Client: The target is a PIN domain-containing protein from Gordonibacter: MSLPLKLLVDTNVWIDYFLERRPEAHEAAMGFMAEATAADAVLHTSSATMPDLFFLLCQETKRYLREHGKPVDELFAAAVRESAWSSVRNVMELSMIVPVGQNEALRAMTYRDLHDDFEDDLLLAAAARVDADYVVTSDRALLRHAPVACLDPADMRALLRVRAAAADDAE

The starting antibody Fv, numbered sequentially along each chain: VH: QVQLQQSGAELVKPGASVKLSCKASGYTYGINFMQWVKQRPGQGLEWIGEIILVLGVANYNQKFKGKATLTVDTSSSTAYMQLSSLTSEDSAVYYCANSSFDHEYWGQGTTLTVSS VL: DVVMTQTPLSLPVSLGDQASISCRSSQSLVTDEGYTLLHWYLQKPGQSPKLLIYKASNRASGVPDRFSGSGSGTDFTLKISRVEAEDLGVYFCSQTFQSPYTFGGGTKLEIK

A model of the two together, with the target as the first chain:
């Protein structure tokens, strides 16, 4: 029996999971989450990305309302906030929150020569803290990193299927 | 991904009330609206109203104010529509539809027959 | 209320034909931000409506590319480039620009 995968899920994957704004990306994120759960993978989320997640959920929901002719008045502002709180609660139920403190900030500073994006470098530091096997993200610029491989949801699903087939053969 | 299962056909007497249900199977995340639509045989579609699922606050077609009451139970992912003071004009197929962003999912419909 | 007028009421076709359905609204359906809140549905016999086109020209997920929507303001068209048997049924336009949301009267696409 192989060890469960440890996966760090980036903000853009959570957004596509919660919001049906992009049909194909949403379907891929939903499929990834279902297949990762079936494989008993351990999902992680960086504590440093949670405020960005909340903000982006609110922004995207407000954009949706405006695109559909709904004023963002007191009622819809309350709906926006409540839906964002509910989604963040679900992240905490579905994943382990990775603390990001001084050690992770210092580690992120060491990544600058390889990848000059501080938010991405904090994500990589969070992945290092938990020895994540993969970071699941749509940001392919992270593919040049070390120490952690990055896959998008579709590629992660393909890997999960290969692992499931290999586990069946070893039994 | 999301499927809406509506309650079964109803045969009721004039003057009664009925409560129709629409249950989501699968996860509905983010802001979602549950729409309710009426279709009588040989007639078009009529929008009854919508309910904001996360708040349980409804907006109604003025034609259906006093006739329809929309509610939601978020713990069971079930939306309800109560129709009161039923008449033969209320005999129809009633649909629920869940909408969020550019996605929309429809239930299979519930046939209501009001007969004396 | 925004009145939605569809033509024709019935559209007989042969398989492989092009089909074109018109929808006219009693007022503009364009928001201040430039979004057109006009949508198209197909209802097959014994089934619920299914969203085909949203915001005038965007195909819903899983809808074949033989379906296309066009138009702006008050005049809208749904086109089917090559009709297949699975396309038969009643087509509705709808608007979500102004409450109450309203539907066109429907166009029945049927075999000659």
């Amino acid at each position: 029996m192989s060890l469960p995968l440890k996966l760090l899920v980036d903000t853009n994957v959570w957004i596509d999971y919660f919001l049906e704004r992009r049909p194909e990306a949403h379907e891929a994120a939903m499929g990834f989450m279902a297949e990762a759960t079936a494989a008993d993978a351990v999902l992680h989320t960086s504590s440093a990305t949670m405020p960005d997640l909340f903000f982006l959920l609110c922004q995207e929901t407000k954009r949706y309302l405006r695109e559909h002719g709904k004023p963002v008045d007191e009622l819809f502002a309350a709906a926006v906030r409540e839906s964002a709180w509910s989604s963040v609660r679900n992240v905490m139920e579905l994943s382990m929150i990775v603390p990001v403190g001084q050690n992770e900030a210092l580690r992120a500073m060491t990544y600058r020569d390889l990848h000059d994006d501080f938010e991405d470098d904090l994500l990589l530091a969070a992945a290092a803290r938990v020895d994540a096997d993969y970071v699941v993200t749509s940001d392919r610029a992270l593919l040049r990193h070390a120490p952690v491989a990055c896959l998008d949801p579709a590629d992660m699903r393909a890997l999960l299927r290969v692992r499931a087939a290999a586990a069946d053969d070893a039994e | 991904q999301v499927q809406l299962q509506q309650s079964g056909a109803e045969l009721v007497k004039p003057g009664a009330s009925v409560k129709l249900s629409c249950k989501a199977s699968g996860y509905t995340y983010g802001i979602n609206f549950m729409q309710w639509v009426k279709q009588r045989p040989g007639q078009g579609l009529e929008w009854i109203g919508e309910i904001i699922l996360v708040l349980g606050v409804a907006n109604y077609n003025q034609k259906f104010k006093g006739k329809a009451t929309l509610t939601v139970d978020t713990s069971s992912s079930t939306a309800y529509m109560q129709l009161s003071s039923l008449t033969s004009e209320d005999s129809a197929v009633y649909y629920c539809a869940n909408s969020s962003f550019d996605h929309e999912y429809w239930g299979q419909g519930t046939t209501l027959t009001v007969s004396s | 209320d925004v009145v939605m007028t569809q033509t024709p009421l019935s559209l007989p076709v042969s398989l492989g034909d092009q089909a074109s359905i018109s929808c006219r609204s009693s007022q503009s359906l364009v928001t201040d931000e430039g979004y057109t809140l006009l949508h198209w549905y197909l209802q097959k016999p014994g089934q619920s409506p299914k969203l085909l086109i949203y915001k005038a020209s965007n195909r819903a997920s899983g809808v074949p590319d033989r379906f296309s929507g066009s138009g702006s303001g008050t005049d809208f068209t749904l086109k089917i480039s090559r009709v297949e048997a699975e396309d038969l049924g009643v087509y509705f336009c709808s608007q979500t620009f102004q409450s109450p949301y309203t539907f066109g009267g429907g166009t029945k696409l049927e075999i000659k």

Consultant: All structures and changes in binding discussed here are computed predictions, not laboratory measurements.

Client: What does VH V54F do? Val54, in CDR-H2, rests against target Ala79 and Glu82.

Consultant: It is predicted to weaken binding sharply, leaving no reliable pose. The ring may be too bulky so close to the target helix.

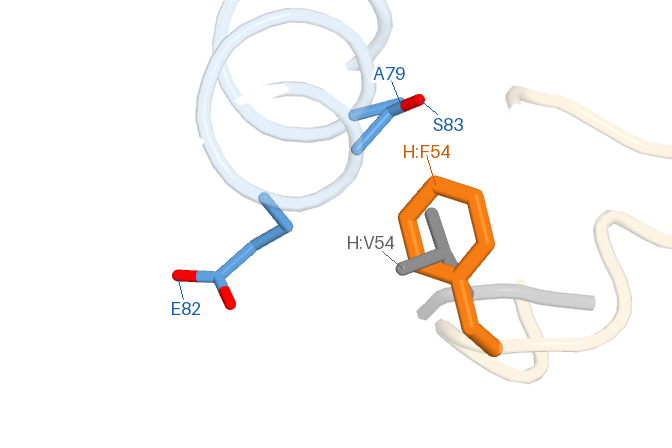
VH V54F near target Ala79, Glu82 and Ser83, with the old side chain gray, the new one orange and target residues blue. The close-ups each come from a single predicted structure, whose polar contacts are dashed; some don't hold up in repeat predictions, and the text doesn't count them.

Client: What about VH I52Y with VL L37Y? Ile52 touches target Leu75 and Phe76, and Leu37 touches target His68.

Consultant: This design is expected to be a much weaker binder, and its placement is uncertain. Either tyrosine could crowd a site suited to a smaller side chain.

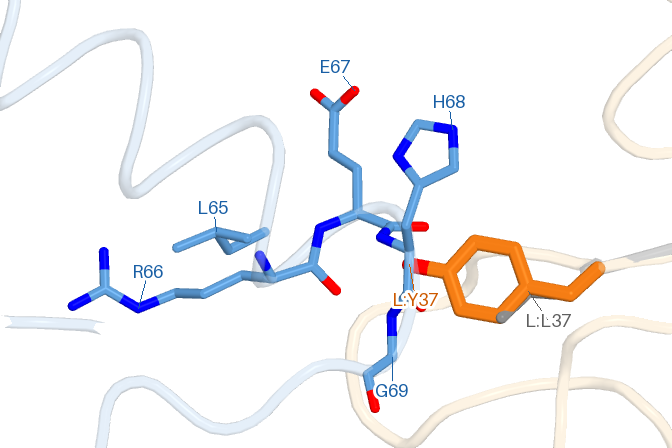
VL L37Y, laid onto the parent's pose, beside target Leu65 through Gly69.

Client: VH Phe101, in CDR-H3, contacts target Leu19, Glu20, Arg21, Glu60 and Tyr64. How does F101L fare?

Consultant: It is less likely to bind, by the model. Leucine loses Leu19 and Glu60, and VH Asp102 ends up near the like-charged target Glu20. The broad ring probably bridges these two stretches of the target better.

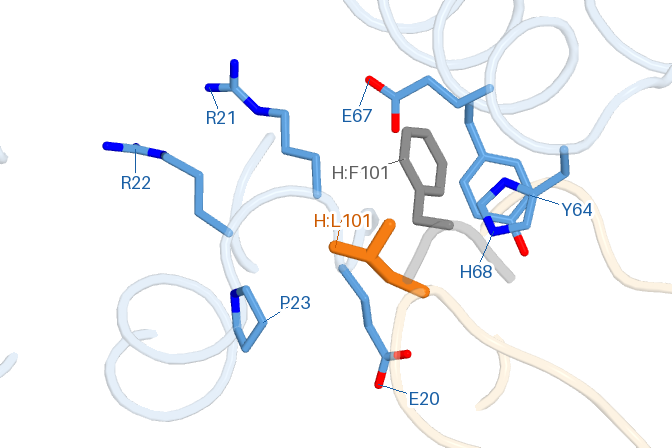
VH F101L with target Glu20, Arg21 and Tyr64.

Client: And VH Y105R? Tyr105 lies against target Glu20 and hydrogen-bonds to it.

Consultant: Predicted binding is essentially unchanged, so the parent sequence, the best so far, stays. Arginine forms a salt bridge with Glu20, apparently an even trade for the tyrosine's contacts.

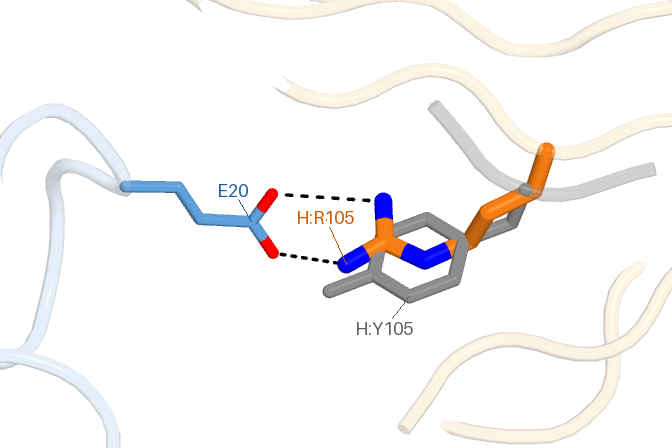
VH Y105R beside target Glu20.

Client: Suppose VH V54E and Y105H come together, changing the contacts with target Ala79 and Glu82, and with Glu20.

Consultant: The pair is predicted to weaken binding greatly, with no dependable pose. Glu54 might be repelled by target Glu82, and histidine might fall short of Glu20, but their effects cannot be separated.

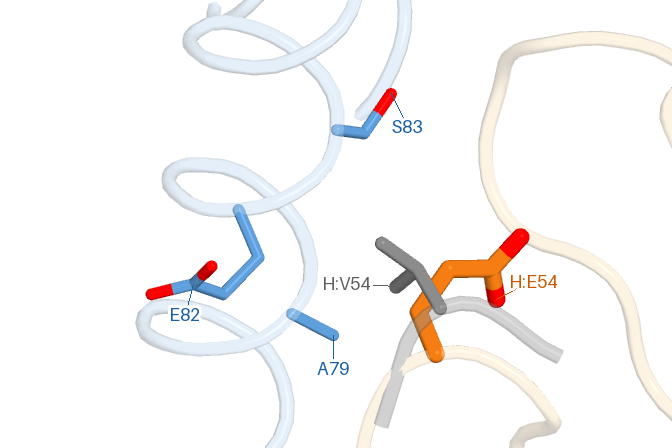
VH V54E near target Ala79, Glu82 and Ser83.

Client: How about VH L55A with S99N? Leu55 covers target Ala78, Ala79 and Glu82, while Ser99 grazes target Tyr64.

Consultant: The design is expected to be a weaker binder. Ala55 loses Ala78, Asn99 makes no lasting contact, and VH Ile52 slips off target Leu75. Reduced nonpolar packing is a plausible cause, though Asn99 may contribute.

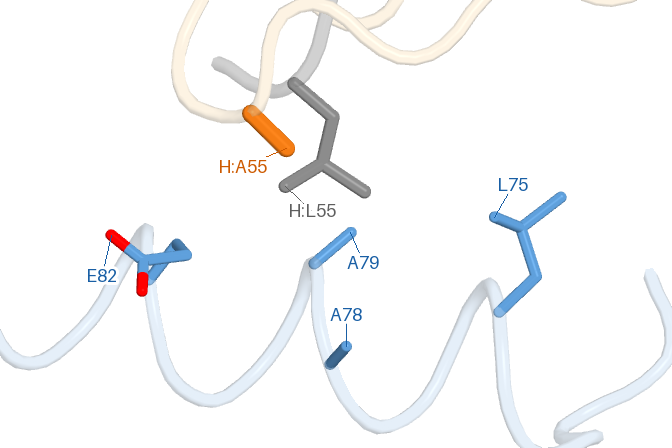
VH L55A with target Leu75, Ala78, Ala79 and Glu82.

Client: VH Glu50, in CDR-H2, forms a salt bridge with target Lys70. What happens with E50W?

Consultant: It is predicted to strengthen binding, and this design becomes the parent sequence. Trp50 packs against target Phe76, VH Ile52 gains target Ala79, and VH Val54 shifts from Ala79 to Ser83. Covering the nonpolar patch seems worth more than the salt bridge, perhaps because Lys70 still hydrogen-bonds to VL Tyr101.

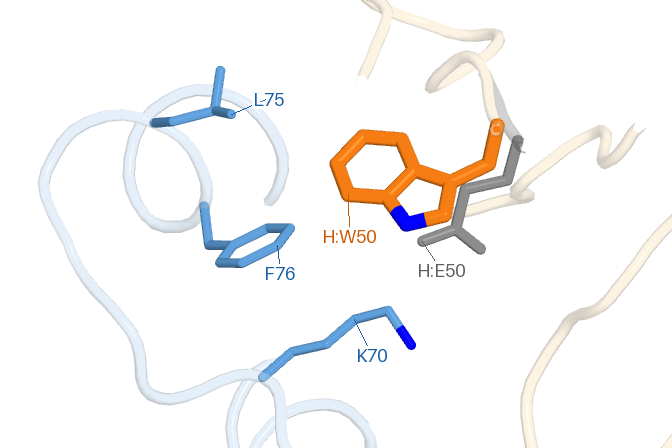
VH E50W with target Lys70, Leu75 and Phe76.

Client: What of VH I31L? Ile31, in CDR-H1, sits against target Thr61, Tyr64 and Leu65.

Consultant: By the model, it is far less likely to bind. Leucine trades Tyr64 for Ala79, while VH Phe33 also loses Tyr64 and VH Phe101 loses target Glu60. The two side chains are the same size, so the position of the branch probably matters.

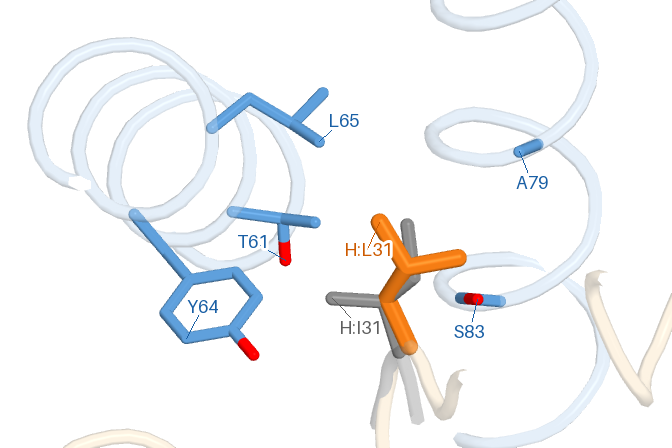
VH I31L with target Thr61, Tyr64, Leu65 and Ala79.

Client: Take VH Y29F with VL T31L. Tyr29 hydrogen-bonds to target Tyr17 and packs against Tyr17, Phe18 and Met30; Thr31 just brushes target Gly69.

Consultant: Together they are predicted to weaken binding severely, and no convincing pose emerges. The missing hydroxyl at VH 29, the added bulk at VL 31, or both could be responsible.

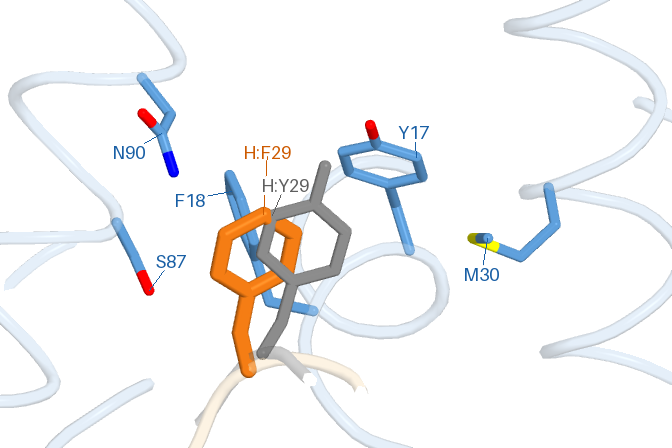
VH Y29F near target Tyr17, Phe18 and Met30.

Client: And VH L55Y, at the leucine covering target Ala78, Ala79 and Glu82?

Consultant: That is expected to be a much weaker binder, without a trustworthy pose. The shallow alanine surface may accommodate leucine more easily than a long, rigid ring.

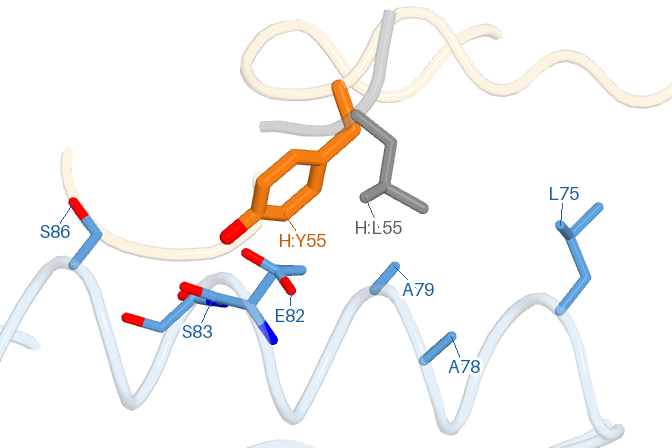
VH L55Y near target Ala78, Ala79 and Glu82.

Client: What if VH Y29A accompanies VH V57L? Tyr29 meets target Tyr17, Phe18 and Met30, and Val57 touches target Leu75.

Consultant: The design is far less likely to bind, by the model, which cannot place it with confidence. Alanine removes both ring and hydroxyl, a likely cost, but Leu57 may also fit poorly.

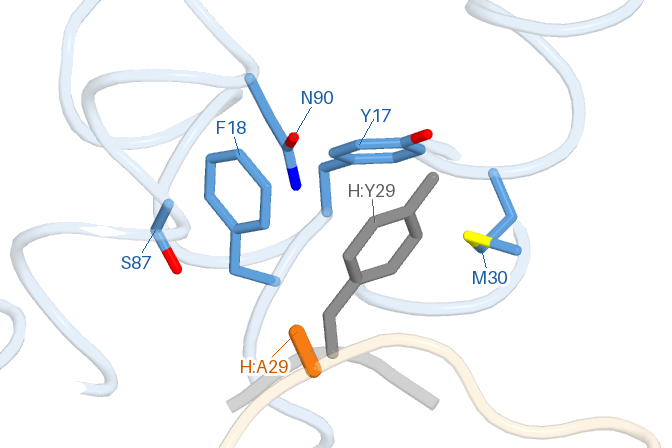
VH Y29A near target Tyr17, Phe18 and Met30.

Client: What does VH Y29F do alone, at the tyrosine bonded to target Tyr17?

Consultant: It is predicted to weaken binding, though less than when paired with VL T31L. Phenylalanine still packs against Tyr17 and Phe18 but loses the hydrogen bond and Met30. The hydroxyl appears to help anchor the ring.

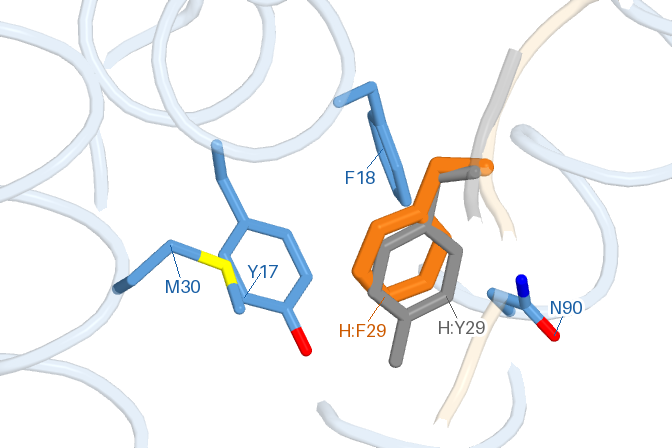
VH Y29F with target Tyr17, Phe18, Met30 and Asn90.

Client: Consider VH H103V with VL F97Y. His103 touches target Glu20 and Pro23 and hydrogen-bonds to the Glu20 backbone; Phe97, in CDR-L3, has no consistent target contact.

Consultant: This is expected to be a stronger binder, and both replacements enter the parent sequence. Val103 keeps the packing without the hydrogen bond, while Tyr97 still makes no lasting contact. Valine may suit the proline surface, or Tyr97 may act indirectly; neither can be credited alone.

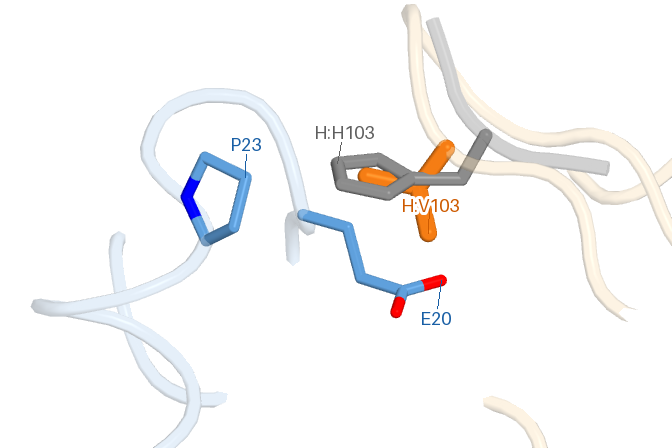
VH H103V beside target Glu20 and Pro23.

Client: How does VL T31L fare alone? Thr31, in CDR-L1, only skims target Gly69.

Consultant: It is predicted to weaken binding substantially. Leucine packs against Gly69, while VH Tyr29 loses target Met30. Extra bulk at this edge may tilt the Fv, although the contacts say little about so large a drop.

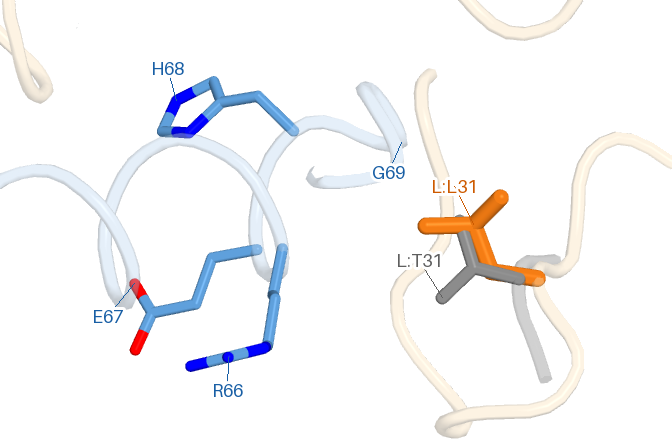
VL T31L beside target Arg66 through Gly69.

Client: And VH S99V, where serine lightly touches target Tyr64?

Consultant: It is about as likely to bind, by the model, and is not kept. Valine also just grazes Tyr64, so it seems to add little.

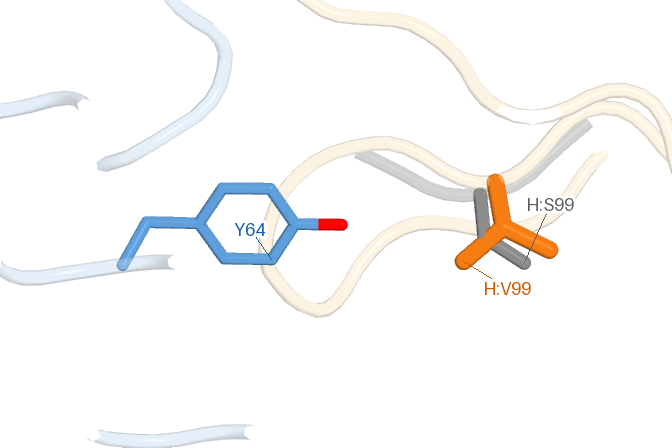
VH S99V near target Tyr64.

Client: Next door, VH Ser100 brushes target Glu20 and Tyr64. What does S100N do?

Consultant: It is expected to be a far weaker binder. Asparagine makes the same faint contacts, and VH Val103 loses target Pro23. CDR-H3 may need a small residue here to hold its shape, but the contacts do not settle this.

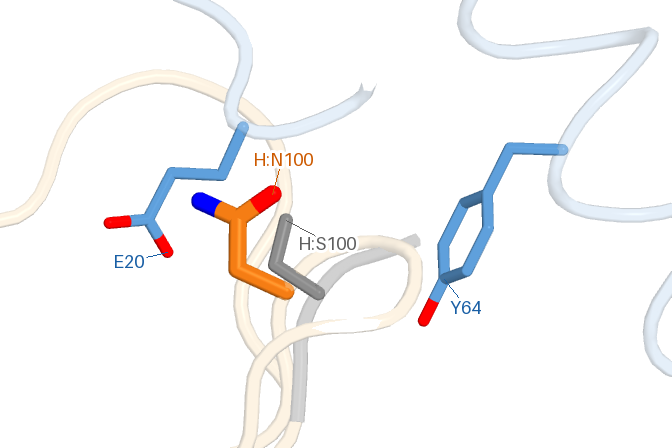
VH S100N near target Glu20 and Tyr64.

Client: What about VH T28I with VH L53V? Neither original residue has a steady hold on the target.

Consultant: Predicted binding stays about level, and the parent sequence stands. Ile28 grazes target Glu20, Val53 makes no lasting contact, and VH Ile31 gains a backbone hydrogen bond with target Ser83. Both positions seem peripheral.

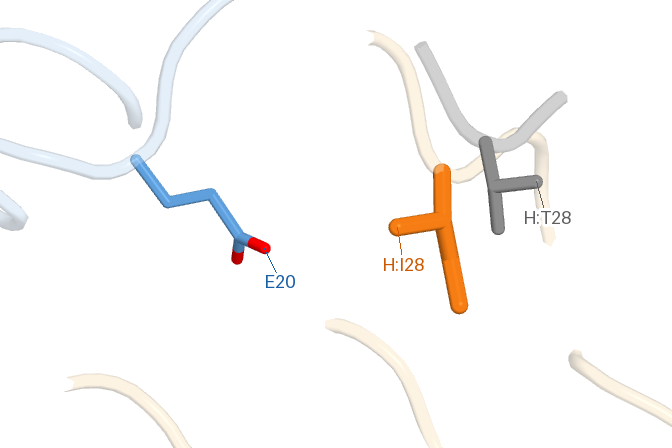
VH T28I near target Glu20.

Client: Which design comes out best overall?

Consultant: The one carrying VH E50W, VH H103V and VL F97Y. It is expected to be a much stronger binder than the starting Fv, and its interface is predicted with confidence.

Its sequence is: VH: QVQLQQSGAELVKPGASVKLSCKASGYTYGINFMQWVKQRPGQGLEWIGWIILVLGVANYNQKFKGKATLTVDTSSSTAYMQLSSLTSEDSAVYYCANSSFDVEYWGQGTTLTVSS VL: DVVMTQTPLSLPVSLGDQASISCRSSQSLVTDEGYTLLHWYLQKPGQSPKLLIYKASNRASGVPDRFSGSGSGTDFTLKISRVEAEDLGVYFCSQTYQSPYTFGGGTKLEIK

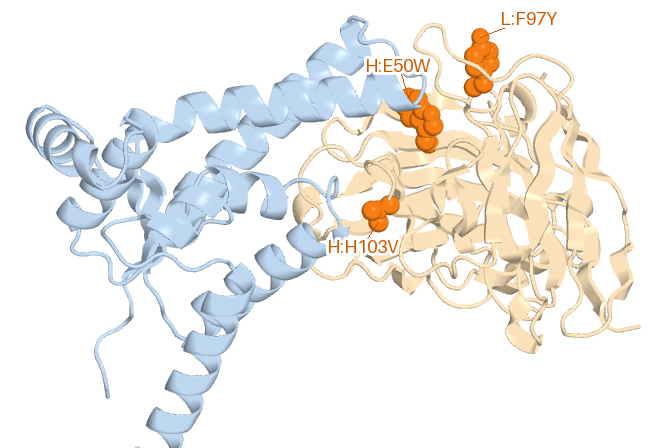
The final complex, with the target pale blue, the binder pale orange and side chains that differ from the start as orange spheres.

Client: So what does this target want from a binder?

Consultant: The predictions favor closely fitted nonpolar packing around target Tyr64, Leu65 and Leu75 through Ala79. In VH, that means isoleucine at 31, aromatic rings at 33 and 50, and aliphatic side chains at 52, 54, 55 and 57. They also favor VH Tyr29, with its hydroxyl bonded to target Tyr17, and VH Phe101 spanning target Leu19 to Arg21, Glu60 and Tyr64.

Target Glu20 accepts tyrosine or arginine at VH 105, and valine at VH 103 is favored in combination with VL Tyr97. The best design also keeps VL Lys55 paired with target Glu67 and VL Tyr101 bonded to target Lys70, though neither is varied here.

The predictions argue against aromatic rings at VH 54 or 55, leucine at VH 31 or 101, and extra bulk at VH 100 or VL 31, even though those two residues scarcely reach the target.